Nanobody design against an actinomycete tail assembly chaperone

The site on this tail assembly chaperone from Actinomycetes poses a mixed chemical problem. Hydrophobic and aromatic side chains lie among acidic ones, across helix, loop and strand, so a binder must cover nonpolar surface without leaving polar groups stranded.

The target sequence is: MIEFKVRPEGGELFEVTATTRDILSWEKVTKGASLKQLMENLHTADLYKVAHFAAKRQQLFTGSLQEFEETCDLEFEIEEEGQDPTPSAR

The starting nanobody, which has no convincing predicted binding mode, is: QVQLVESGGGSVQAGGSLRLSCAASGRTDSIYSMAWFRQAPGKERENVAVIGLRSRIIYYAESVKGRFTISRDNAKNTVYLQMNSLKPEDTAVYYCAASETEGIVSLRPEQYAYWGQGTQVTVSS

All structures and outcomes here are computed from models of the interface rather than measured. Numbering runs sequentially along each chain, without an antibody scheme. Each design is built on, and compared with, the best so far, called the working design.

With p.Arg108Phe in CDR3, predicted affinity is maintained. The phenylalanine only grazes Arg90 at the target's C terminus, and the starting sequence remains the working design.

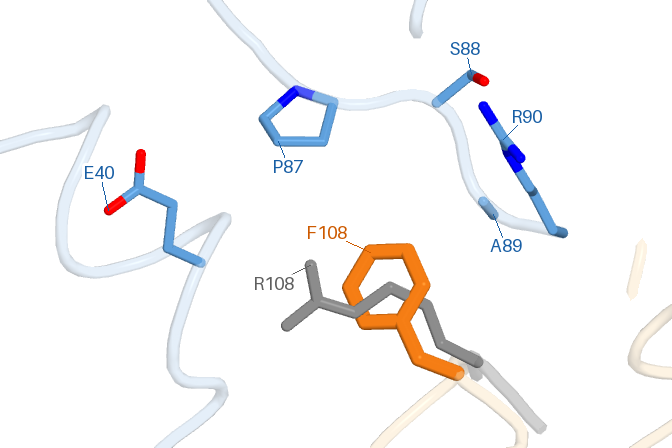
The p.Arg108Phe replacement near target Glu40 and Pro87 to Arg90, with the old side chain gray, the new one orange and target residues blue. Only one of the repeated predictions is pictured each time, with dashes for its possible hydrogen bonds; the text counts only contacts that most of the models share.

The p.Ile104Arg variant, also in CDR3, is predicted to bind better and becomes the working design. A defined pose emerges, with the arginine hydrogen bonding to the backbone of target Glu40 and Asn41 and packing against Asn41 and His43. Its long, polar side chain can donate bonds that isoleucine cannot, which probably helps anchor the loop.

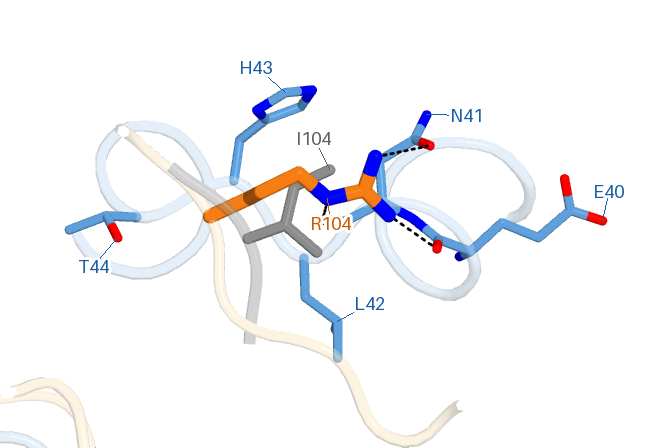
The p.Ile104Arg replacement with target Glu40 to Thr44.

For p.Arg108Lys, the prediction is no real difference, and it is not kept. The arginine only brushes target Glu40 and the lysine finds no lasting partner, so this position seems peripheral.

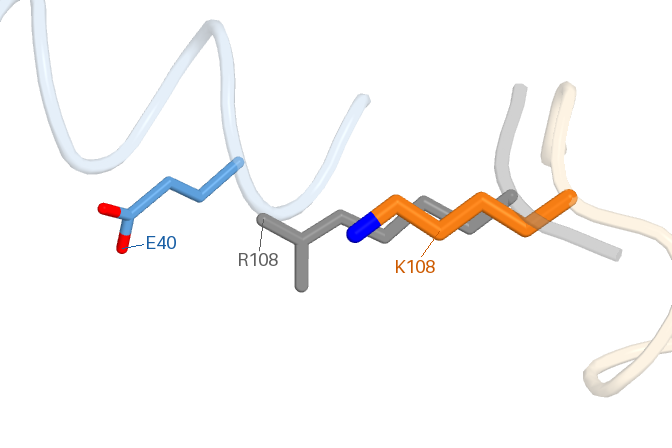
The p.Arg108Lys replacement beside target Glu40.

Modelled together, p.Tyr59Glu and p.Arg104Val look like a large downgrade, with no reliable pose. The CDR2 tyrosine had lain against target Phe76, Glu77 and Ile78, where a carboxylate seems ill suited, and valine cannot reproduce the arginine's hydrogen bonds. Either change could be responsible.

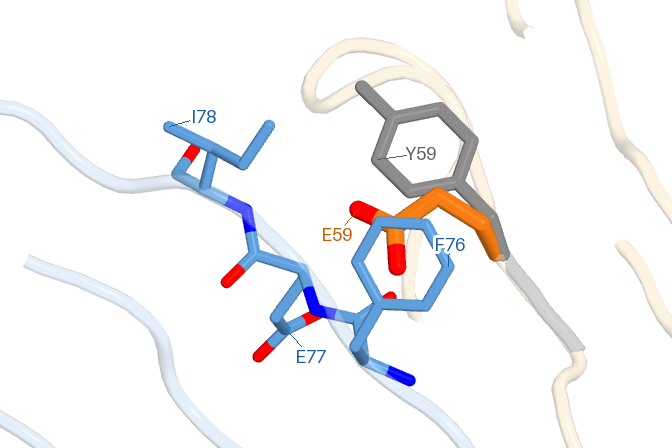
The p.Tyr59Glu variant laid onto the earlier pose, with target Phe76, Glu77 and Ile78.

After p.Thr101Gly and p.Arg104Ile, predicted affinity is lower and the pose becomes uncertain. Binder Thr101 had no stable contact, so giving up the arginine's bonds is the likelier cause, although glycine may also loosen CDR3.

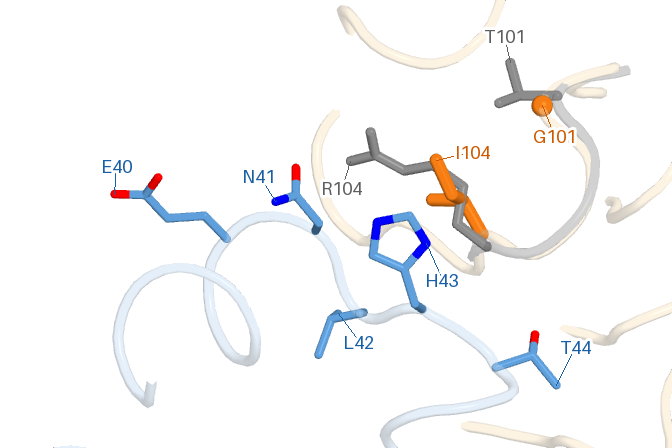
The p.Arg104Ile and p.Thr101Gly replacements with target Glu40 to Thr44.

Should p.Ser55Trp and p.Val105Phe be made, recognition is expected to deteriorate. Binder Ser55 only skims target Thr44, whereas Val105 shares a backbone hydrogen bond with target Leu42 and packs against Leu42 and Phe76. The variant has no dependable pose, perhaps because one or both rings crowd the interface.

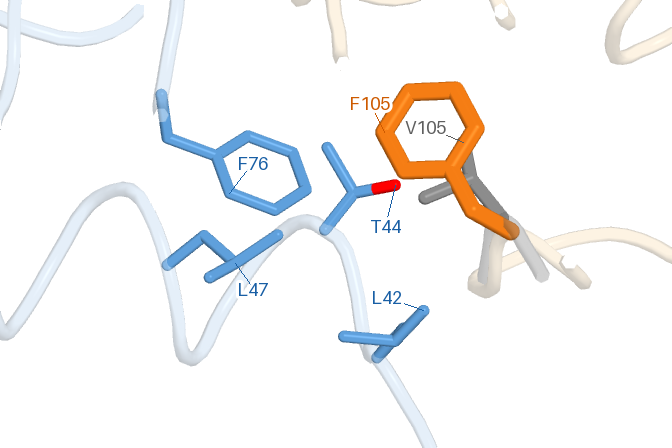
The p.Val105Phe replacement among target Leu42, Thr44, Leu47 and Phe76.

With p.Arg56Asn in CDR2, predicted affinity worsens and the pose is lost. The arginine had formed salt bridges with target Glu9 and Asp73, packed along Thr71 and Cys72, and bonded to the backbone of Glu70 and Leu74. Short, neutral asparagine presumably lacks the reach and charge for this acidic patch.

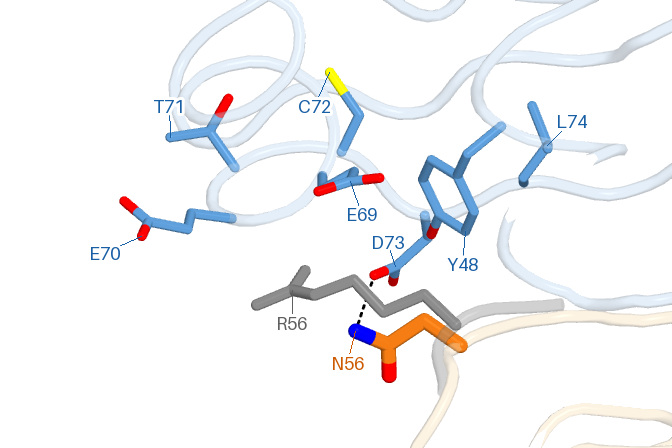
The p.Arg56Asn replacement with target Tyr48 and Glu69 to Leu74.

The variant carrying p.Tyr59Met and p.Gly103Leu is predicted to bind far worse and no longer docks convincingly. It removes the binder's ring from target Phe76 to Ile78 and adds bulk where the CDR3 backbone bonds to target His43 and Thr44. This design cannot separate the two effects.

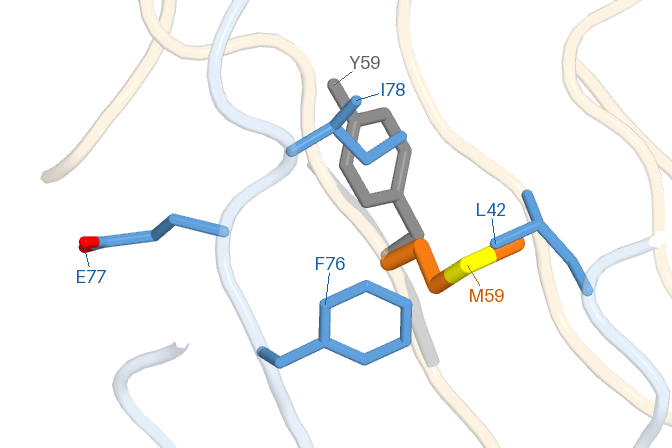
The p.Tyr59Met replacement with target Leu42, Phe76, Glu77 and Ile78.

For p.Ser55Arg with p.Gln111Glu, the computed verdict is better, and both enter the working design. Where serine made only a glancing contact, arginine packs against target Thr44 and Tyr48 and forms a salt bridge with Glu69. Binder Arg56 gains a backbone hydrogen bond to target Tyr48 but stops packing against Glu9, Thr71 and Cys72. Neither residue at binder position 111 holds a contact, so Arg55 is the plausible contributor, though it is not tested alone.

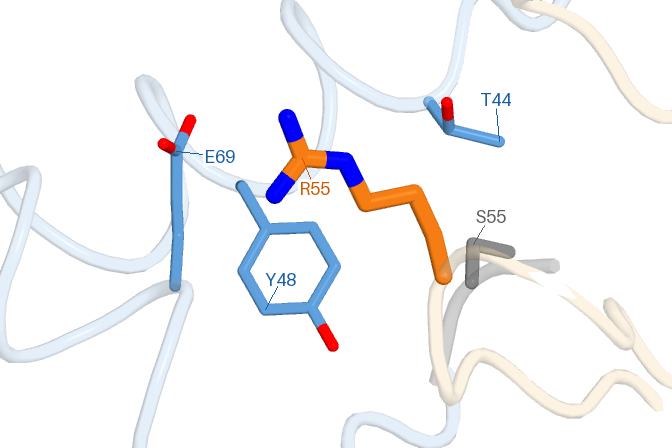
The p.Ser55Arg replacement with target Thr44, Tyr48 and Glu69.

In the model, p.Ile57Phe with p.Leu107Gly looks like a severe setback, leaving no trustworthy pose. Binder Ile57 had nestled against target Leu47, Leu74 and Phe76, while Leu107 covered target Leu42. The pair may overfill one hydrophobic contact while emptying another.

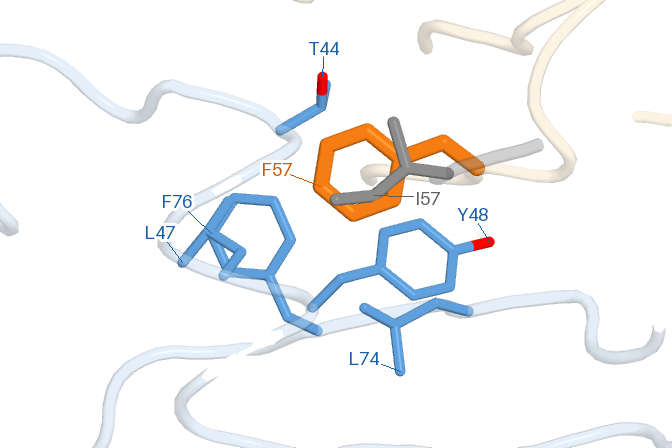
The p.Ile57Phe replacement among target Thr44, Leu47, Tyr48, Leu74 and Phe76.

After p.Gly103Leu alone, predicted affinity is lower. The backbone still bonds to target His43 and Thr44, but one bond to Thr44 disappears, as does the bond from binder Arg56 to target Tyr48. Leucine adds no packing in return, suggesting that its bulk is awkward here.

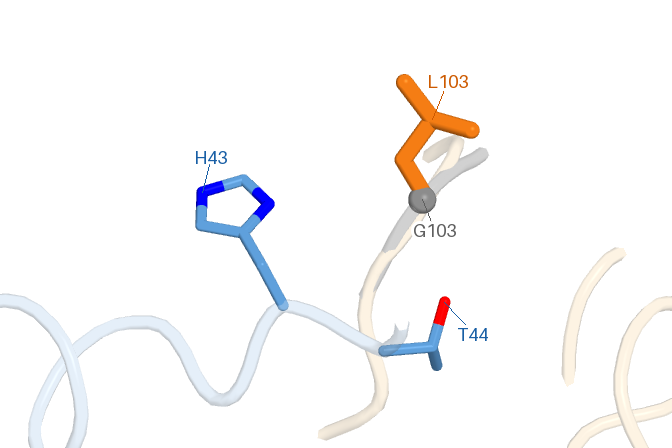
The p.Gly103Leu replacement beside target His43 and Thr44.

If p.Arg55Asp and p.Arg56Gly are made, recognition is expected to fall sharply. The salt bridges to target Glu69 and Asp73 vanish along with any clear pose. Removing both positive charges and adding a negative one probably sets CDR2 against this acidic surface.

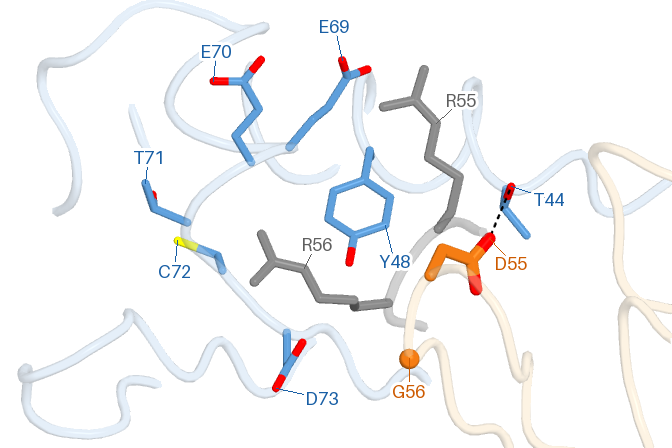
The p.Arg55Asp and p.Arg56Gly replacements with target Thr44, Tyr48 and Glu69 to Asp73.

With p.Gly52Ile, predicted affinity improves greatly, and this becomes the working design. The glycine had no regular contact and the isoleucine only grazes target Thr44, which hardly explains the gain. Its CDR2 neighbours change, however: Ile57 trades target Leu47 for Thr44 and Tyr48, Tyr59 picks up target Glu77, and Arg56 loses its bond to target Tyr48. The branched side chain may act indirectly, by bracing the loop.

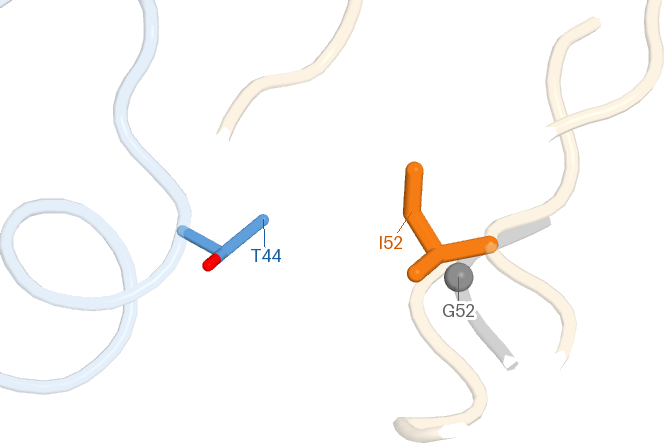
The p.Gly52Ile replacement near target Thr44.

The variant with p.Ile58Glu and p.Tyr59Val is predicted to bind much worse. Binder position 58 keeps its backbone bonds to target Leu74 and Phe76, but now holds a negative charge beside target Glu75. Valine retains target Phe76 and Ile78 but misses Glu77. Binder Lys65 also loses its salt bridge to target Glu3, and Val105 its packing on target Phe76. Repulsion and reduced coverage apparently outweigh gains elsewhere, including a salt bridge from binder Arg55 to target Glu69.

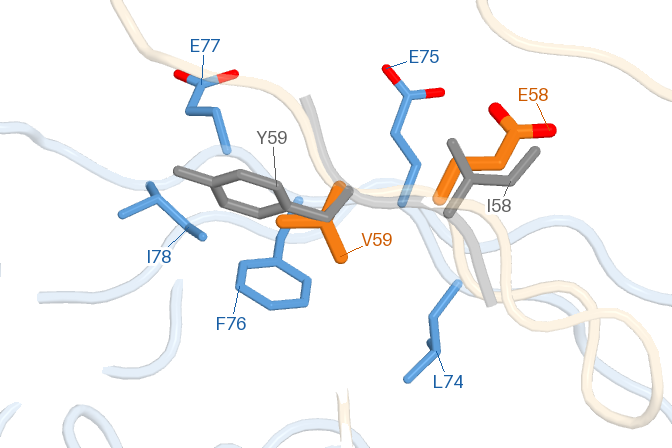
The p.Ile58Glu and p.Tyr59Val replacements along target Leu74 to Ile78.

For p.Arg56Lys, the model finds essentially no difference, and arginine stays. Lysine still packs against target Asp73, without the salt bridge, and its backbone bonds to target Leu74. Given the asparagine result, a long, positive side chain may matter more than one particular ion pair.

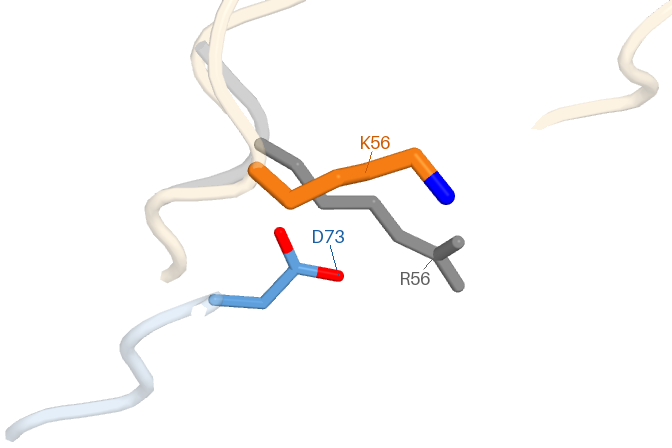
The p.Arg56Lys replacement beside target Asp73.

Checked computationally, p.Ile57Tyr looks like a major downgrade, with no settled pose. The isoleucine had fitted among target Thr44, Tyr48, Leu74 and Phe76. A rigid ring with a hydroxyl is probably too large for that space, consistent with the earlier design containing phenylalanine here.

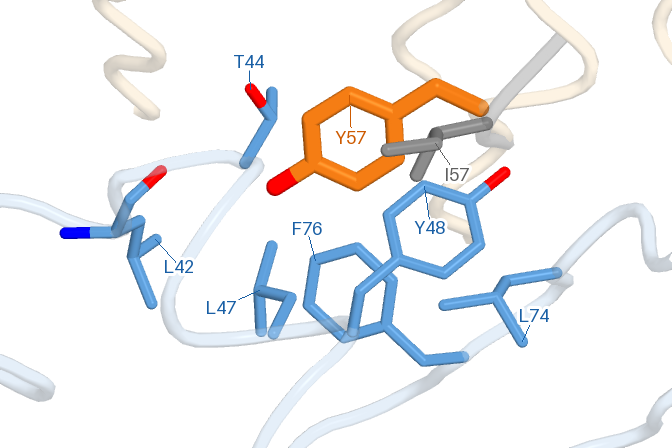
The p.Ile57Tyr variant laid onto the earlier pose, with target Leu42, Thr44, Leu47, Tyr48, Leu74 and Phe76.

After p.Gly103Ser, predicted affinity is about the same, and glycine is retained. Serine preserves the same backbone bonds to target His43 and Thr44 that leucine did, so leucine's penalty more likely reflects its size than the one bond both lose.

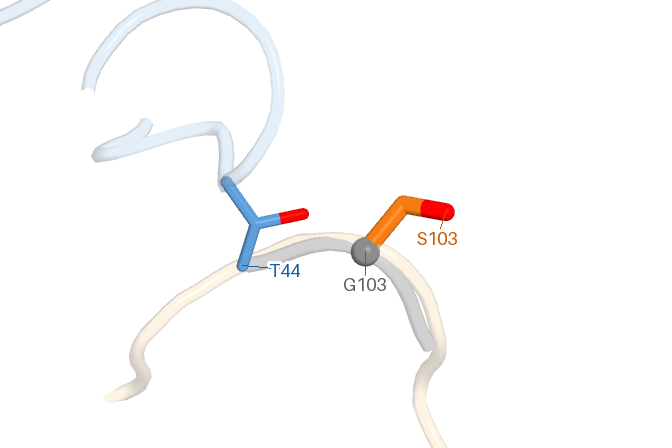
The p.Gly103Ser replacement beside target Thr44.

The best design overall carries p.Gly52Ile, p.Ser55Arg, p.Ile104Arg and p.Gln111Glu. It is predicted to bind far better than the start, although confidence in its interface is only moderate.

Its sequence is: QVQLVESGGGSVQAGGSLRLSCAASGRTDSIYSMAWFRQAPGKERENVAVIILRRRIIYYAESVKGRFTISRDNAKNTVYLQMNSLKPEDTAVYYCAASETEGRVSLRPEEYAYWGQGTQVTVSS

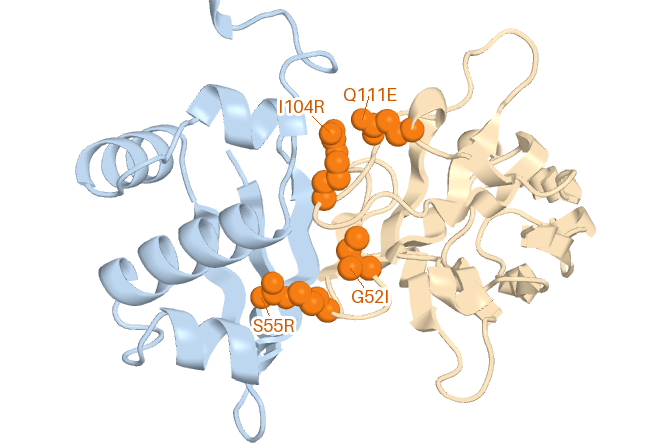
The whole final complex, with the target pale blue, the binder pale orange and side chains that differ from the start as orange spheres.

The predictions favor a binder that holds two stretches of this target. Along the target strand from Asp73 to Ile78, binder Ile58 and Tyr60 pair backbone to backbone, Tyr59 supplies a broad ring, and Lys65 meets target Glu3 and Glu77. Binder position 57 wants a branched aliphatic side chain, position 56 a long, positive one, and isoleucine at 52 appears to support them. Arginine at 55 lies against target Tyr48, though its salt bridge to Glu69 comes and goes. At target Asn41 to Thr44, the models favor a small residue at binder position 103, arginine at 104, and the aliphatic Val105 and Leu107 over target Leu42. They disfavor aromatic rings at 57, bulk at 103 and a short, neutral residue at 56. Acidic replacements at 55, 58 and 59 also look best avoided, although each is seen only alongside another change.